Biochemist: The target is a bacterial protein containing a colicin D C-terminal domain. Its site includes Lys12 and His13 in a helix, Arg52 and Gly53 in a loop, and the stretch from Trp80 to Gln86. The binder is a 90-residue miniprotein.

Target: MSSSRQIQAKFKHAADFGVSGTYNKANAAKFNASINQHINNPHVQKIHGAYRGNPVIHYLDPKTGLNIISSRSGEFISGWRLNSVQLQSIREHGGL

Starting binder: DFFPEGAPYSPEEAERFARRMERRLARLGEREAVRFLYRVFAAYAEPGNEAFLRAFRRLLRFLRRRFGDTPGVRALERMFERVMEEYRAQ

Backbone model:
């Protein structure tokens, strides 16, 4: 579940999820759809962990390194293609 | 442990972020400082966030000035350069 405010704030990451172009209503809708497609992808791993000291859910695609972060109640927080350090951090202790 | 204002996205925010992290690092020994910066990098690095990446490079210089050429400092510097290569390949 994604608020329009959070979609706008994190649109800088939309290209990682296949949404090119600048922020506008159409591209915001595409980004929101890409987030939902990612979360519902059966190859994506749902990992309960931490993000900057807060409890979150990571939705990690191990093939691509793409990760979506949500609150425990399912609110979209952020997401991007993780670097190797971040992938190791999730593997070792479930968090960033 | 973390910057409560979130990741820096401007030069001014990067300066504040770096100064705050330097104050934290100044109280730590080499092992703890290296470990702290690994955690900071994991928590705040994002592709394309030049403000954070510039701030982190400043923090690496701070560590090298303080502790010199130690295995921990070298490993952290190599990690950063490896991730920068990953970002360039994207």
């Amino acid at each position: 579940m994604s608020s329009s405010r959070q979609i706008q704030a994190k649109f800088k990451h939309a290209a990682d999820f296949g949404v090119s172009g600048t922020y506008n209503k159409a591209n915001a809708a595409k980004f929101n759809a890409s987030i939902n497609q990612h979360i519902n992808n059966p190859h994506v791993q749902k990992i309960h962990g931490a993000y900057r000291g807060n409890p979150v859910i990571h939705y990690l695609d191990p093939k691509t390194g793409l990760n979506i972060i949500s609150s425990r109640s399912g609110e979209f927080i952020s997401g991007w293609r993780l670097n190797s350090v971040q992938l190791q951090s999730i593997r070792e202790h479930g968090g960033l | 442990d973390f910057f409560p204002e979130g990741a820096p996205y401007s030069p001014e925010e990067a300066e504040r972020f770096a100064r705050r992290m330097e104050r934290r690092l100044a109280r730590l020994g080499e092992r703890e400082a290296v470990r702290f910066l690994y955690r900071v990098f994991a928590a705040y690095a994002e592709p394309g966030n030049e403000a954070f990446l510039r701030a982190f490079r400043r923090l690496l210089r701070f560590l090298r000035r303080r502790f010199g050429d130690t295995p921990g400092v070298r490993a952290l510097e190599r990690m950063f350069e490896r991730v920068m290569e990953e970002y360039r390949a994207q």

Structural biologist: Every structure and binding effect here is a computational prediction, not a measurement. Substitutions are always in the binder.

Biochemist: Do G6E and A7D disrupt association with the target?

Structural biologist: No, they are predicted to promote it, giving a new best design so far. Both loop positions only grazed target Arg52. Glu6 makes no lasting contact, but Asp7 forms salt bridges with target Lys12 and Arg52, suggesting that acid suits this basic patch.

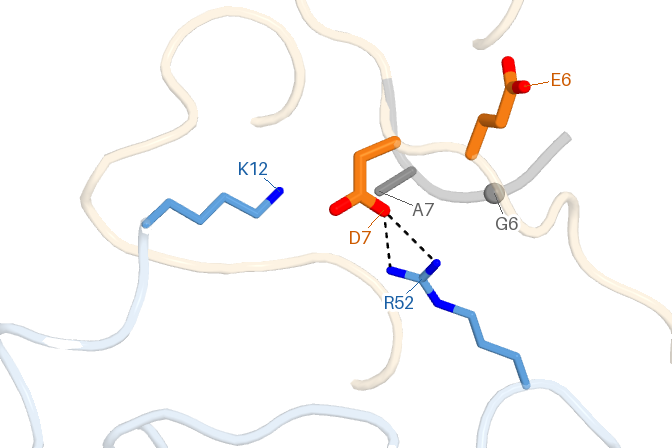
G6E and A7D near target Lys12 and Arg52, with old side chains gray, new ones orange and target residues blue. Each close-up shows one of several predicted models, with close polar atoms joined by dashes; the text follows the consensus of the predictions, so the two can differ.

Biochemist: Do A45K and M79A damage the interface of that design?

Structural biologist: Yes, predicted binding suffers badly, and no reliable pose emerges. Ala45 made a backbone hydrogen bond to target Gln86, and Met79 packed against target Val85. Lysine may crowd the first spot, or alanine leave a hollow at the second.

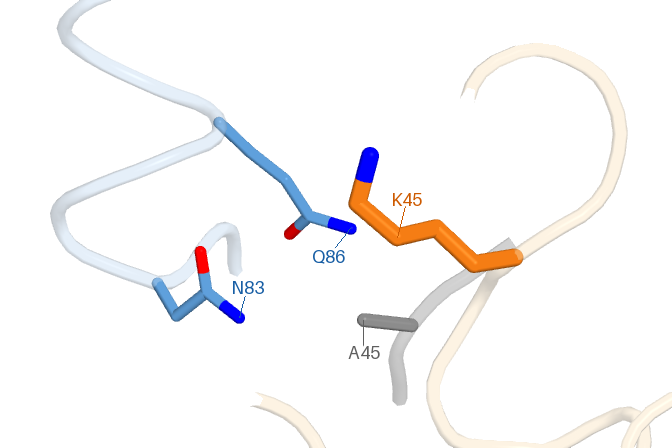
A45K with target Asn83 and Gln86.

Biochemist: Good or bad for binding: A42D with V83Q?

Structural biologist: Very bad in the prediction, with no convincing placement. Ala42's backbone bonded to target Gln86, while binder Val83 lay against target Asn83 and Val85. Polar replacements may suit these close quarters poorly.

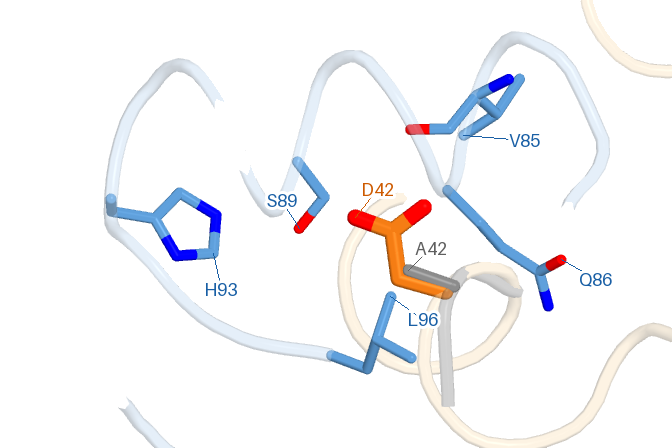
A42D, laid onto the earlier pose, with target Val85, Gln86, Ser89, His93 and Leu96.

Biochemist: Do A43I and E46Q improve or spoil binding?

Structural biologist: They are expected to spoil it severely. Position 43, in helix 2, trades a backbone hydrogen bond to target Arg52 for packing against Arg52 and Leu96. Gln46 rests on target His13 and Trp80 but lacks the glutamate's hydrogen bond to His13. Either loss could matter.

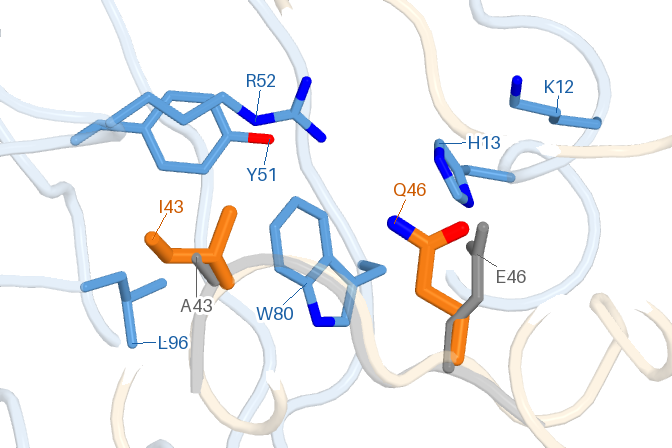
A43I and E46Q with target Lys12, His13, Tyr51, Arg52, Trp80 and Leu96.

Biochemist: Does the D1N, A42Q mutant outperform the best design so far?

Structural biologist: No, they are predicted to perform alike, so it isn't kept. Asn1 settles against target Gly53. Gln42 retains the backbone bond to target Gln86 and reaches Val85 and Leu96, while binder Phe41 leaves Val85. Position 42 seems to have room for a larger neutral residue.

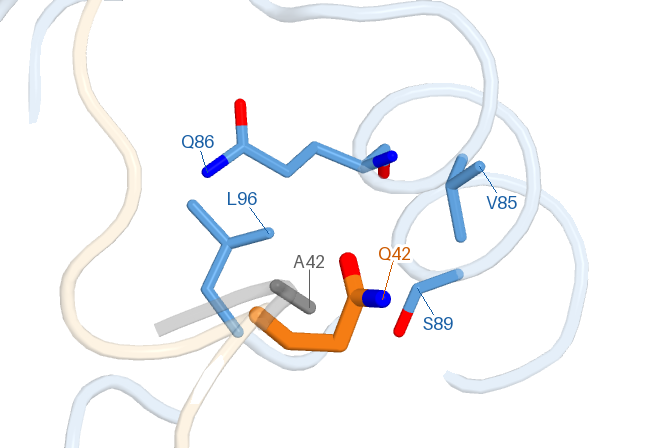
A42Q with target Val85, Gln86, Ser89 and Leu96.

Biochemist: Do F3W and F41W disrupt association?

Structural biologist: Yes, severely, by prediction. Trp3 lies on target Arg52 as phenylalanine did. Trp41 keeps target Val85 and adds a hydrogen bond to Asn83, but binder Val83 loses Val85. The larger ring may displace its neighbor.

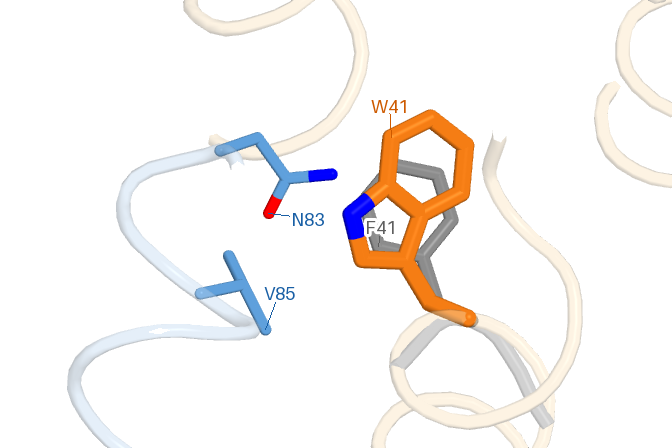
F41W with target Asn83 and Val85.

Biochemist: Do A43E, T70S and R82K damage the interface?

Structural biologist: Yes, binding likely suffers in the model. Glu43 keeps the backbone bond to target Arg52 and leans against it, but the pose shifts, and binder Phe3 and Glu5 lose that arginine. Positions 70 and 82 make little or no contact either way. Bulk at 43 may be the problem.

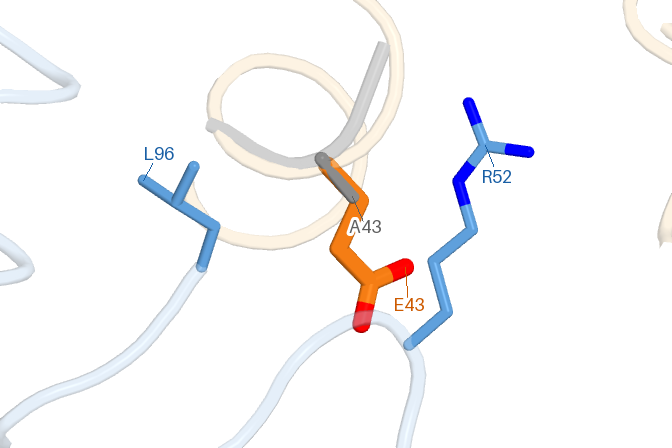
A43E with target Arg52 and Leu96.

Biochemist: Good or bad: F3Y, E5K and E86D?

Structural biologist: Bad for predicted binding. Tyr3 keeps target Arg52 and adds Gly53, but Lys5 loses a backbone bond to Arg52. In helix 4, Asp86 loses the glutamate's hydrogen bonds to target Ser84, plausibly because it is one carbon too short.

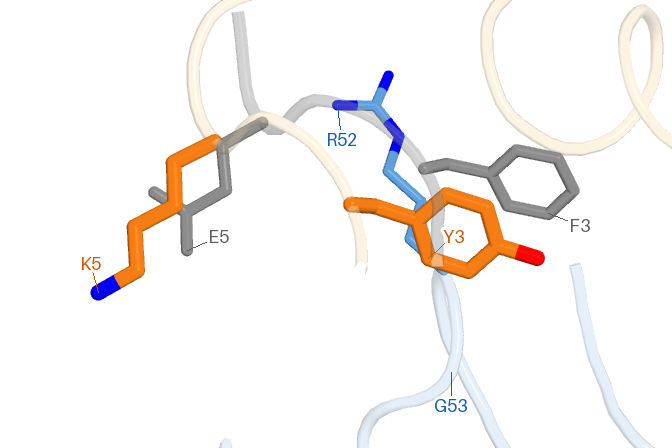
F3Y and E5K with target Arg52 and Gly53.

Biochemist: Do E5D, A42Q and Y87F improve or spoil binding?

Structural biologist: The prediction suggests neither, so they aren't kept. Asp5 loses the backbone bond to target Arg52, and Gln42 reaches target Val85, Ser89 and Leu96. Without the hydroxyl, Phe87 cannot hydrogen-bond to target Asn83 and only brushes it. Gains may offset losses.

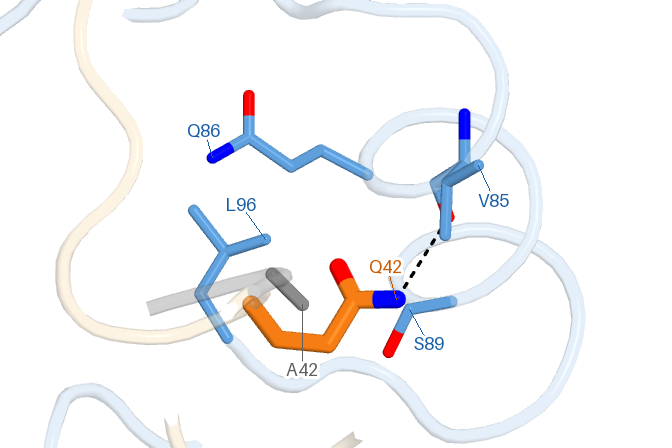
A42Q with target Val85, Gln86, Ser89 and Leu96.

Biochemist: Does the F41T, Y44W, Y87N mutant outperform the best design so far?

Structural biologist: No, it is predicted to fall far short, with no trustworthy pose. The three original rings met target Val85, Arg52 and Asn83, respectively. Shrinking two and enlarging one probably upsets the fit.

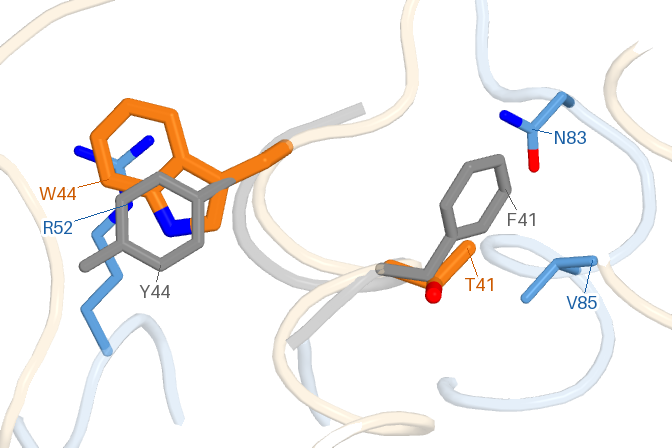
F41T and Y44W with target Arg52, Asn83 and Val85.

Biochemist: Do P4N and E46N disrupt association?

Structural biologist: Yes, modelled association weakens. Asn46 touches target His13 and Trp80 without hydrogen-bonding to His13. Pro4 only skimmed target Arg52, but may brace the loop: with Asn4, which makes no lasting contact, neighboring Glu5 loses its bond to Arg52.

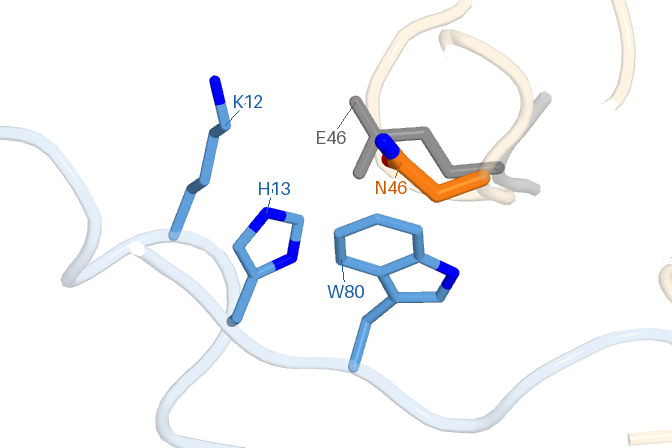
E46N with target Lys12, His13 and Trp80.

Biochemist: Do Y44F and L53E damage the interface?

Structural biologist: No, they are predicted to benefit binding, and this becomes the best design so far. Phe44 lies against target Arg52 as tyrosine did, and binder position 53, in helix 3, stays off the interface. Binder Glu5 releases Arg52, while residues 1 and 3 pair backbone to backbone with target Gly53 and Arg52. That strand-like pairing may explain the gain, though neither substitution can be credited alone.

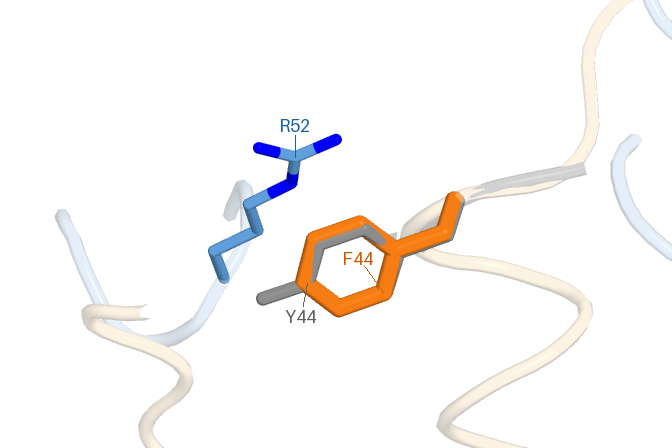
Y44F with target Arg52.

Biochemist: Good or bad on that background: D7N, M79E and V83T?

Structural biologist: Very bad, as modelled. Asn7 reduces the salt bridge with target Arg52 to a hydrogen bond. Thr83 still meets target Asn83. Glu79 puts charge against nonpolar target Val85 and bonds to Ser84, while binder Glu86 loses Ser84, perhaps through competition.

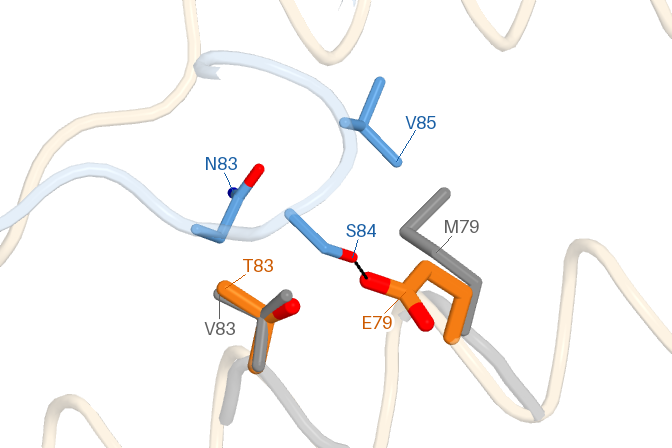
V83T and M79E, with the old binder laid onto the new pose, near target Asn83, Ser84 and Val85.

Biochemist: Do Y9K, R39Y and E46L improve or spoil binding?

Structural biologist: Neither, by prediction, so they are set aside. Position 9 loses target Lys12, which binder Asp7 picks up, and position 39 loses target His93. Leu46 covers target His13 and Trp80 without a hydrogen bond. Nonpolar packing may compensate here better than the amides did.

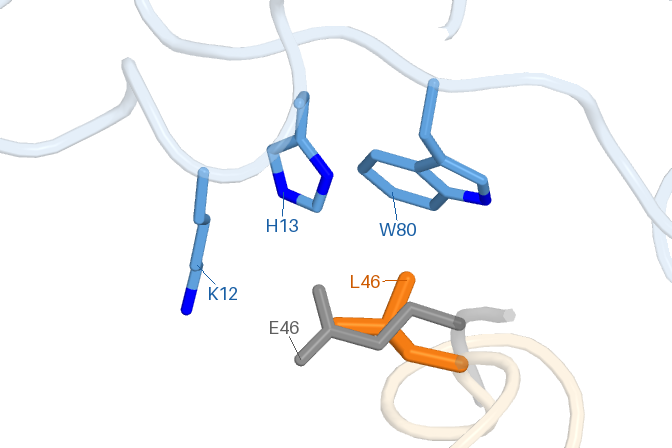
E46L with target Lys12, His13 and Trp80.

Biochemist: Does the F44L, Y87D mutant outperform the best design so far?

Structural biologist: No, its predicted binding is far poorer. Leu44 still touches target Arg52, but the binder's N-terminal backbone pairing disappears. Asp87 also loses the tyrosine's hydrogen bond and packing with target Asn83. Either ring may be needed.

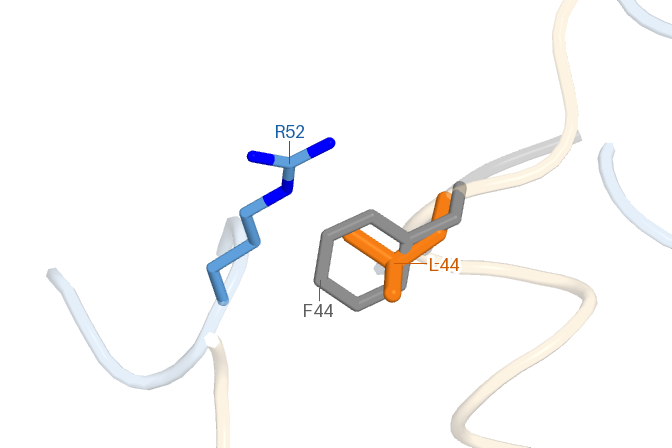
F44L with target Arg52.

Biochemist: Do F2L, F3L and F44I disrupt association?

Structural biologist: Yes, greatly, in the model. Leu2 leaves target Gly53, Leu3 touches target Arg52 without the backbone bond, and Ile44 hardly reaches it. Flat rings probably accommodate arginine's planar guanidinium group better than branched chains do.

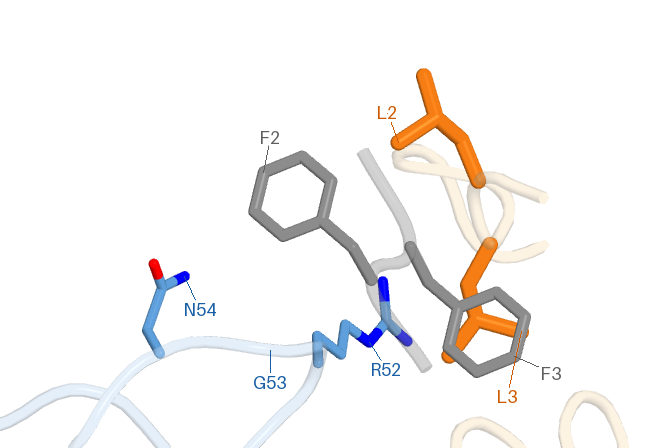
F2L and F3L with target Arg52, Gly53 and Asn54.

Biochemist: Do D1E, Y38F and A42V damage the interface?

Structural biologist: No, predicted binding benefits, making this the best design so far. Glu1 keeps the backbone pairing with target Gly53. Phe38, previously an unengaged tyrosine, takes over target Val85 from binder Phe41. Val42 keeps the backbone bond to target Gln86 and adds packing against Leu96. Better hydrophobic coverage is a plausible reason.

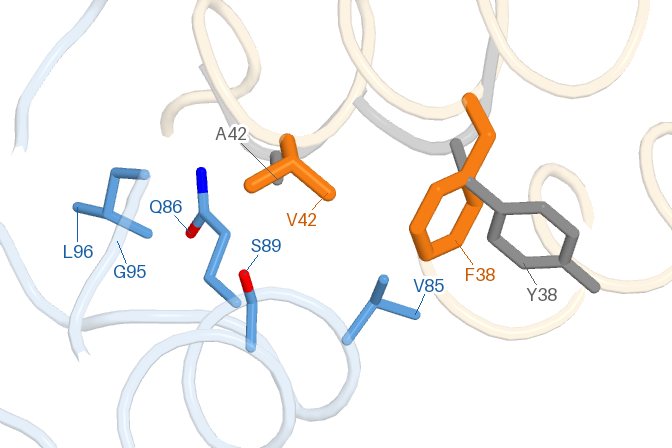
A42V and Y38F with target Val85, Gln86, Ser89, Gly95 and Leu96.

Biochemist: Good or bad: F44I with Y87L?

Structural biologist: Very bad, according to the prediction. Ile44 abandons target Arg52 for a backbone bond to Gln86, and Leu87 loses target Asn83. The pose shifts and the N-terminal pairing is lost, again suggesting that at least one of these rings steadies the interface.

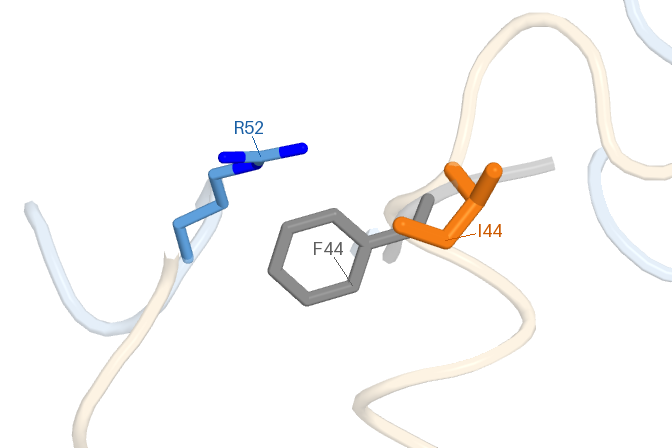
F44I with target Arg52.

Biochemist: Which design is best overall?

Structural biologist: The one carrying D1E, G6E, A7D, Y38F, A42V, Y44F and L53E. Its interface is confidently modelled, and its predicted binding is far better than the starting binder's.

Final binder: EFFPEEDPYSPEEAERFARRMERRLARLGEREAVRFLFRVFVAFAEPGNEAFERAFRRLLRFLRRRFGDTPGVRALERMFERVMEEYRAQ

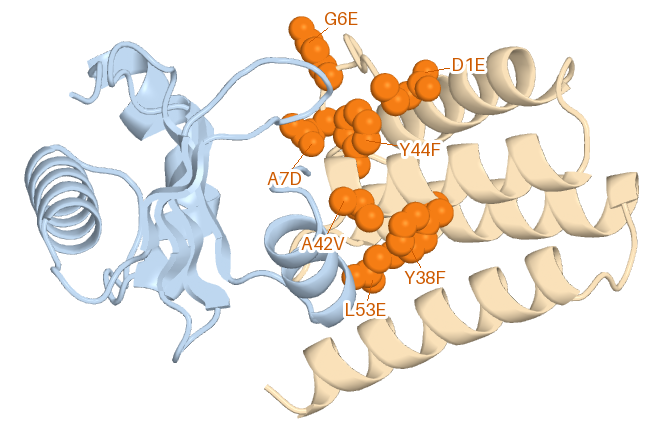
The final complex, with the target pale blue, the binder pale orange and side chains that differ from the start as orange spheres.

Biochemist: What does this target want from a binder?

Structural biologist: The predictions favor surrounding target Arg52 with rings at binder positions 3 and 44, an acid at 7 and a small alanine at 43, while the N-terminal backbone pairs with Arg52 and Gly53. They favor nonpolar Phe38, Val42 and Met79 against target Val85 and Leu96, with binder backbone at 42 and 45 bonding to target Gln86.

In helix 4, they favor Val83 and a ring at 87 beside target Asn83, and Glu86 reaching target Ser84. Glutamate or leucine at 46 suits target His13 and Trp80.

They disfavor aliphatic replacements for the rings at 44 and 87, bulk at 43, tryptophan at 41, amides at 46, and charge or polarity buried near target Val85. Every mutant combines substitutions, so these individual preferences remain inferences.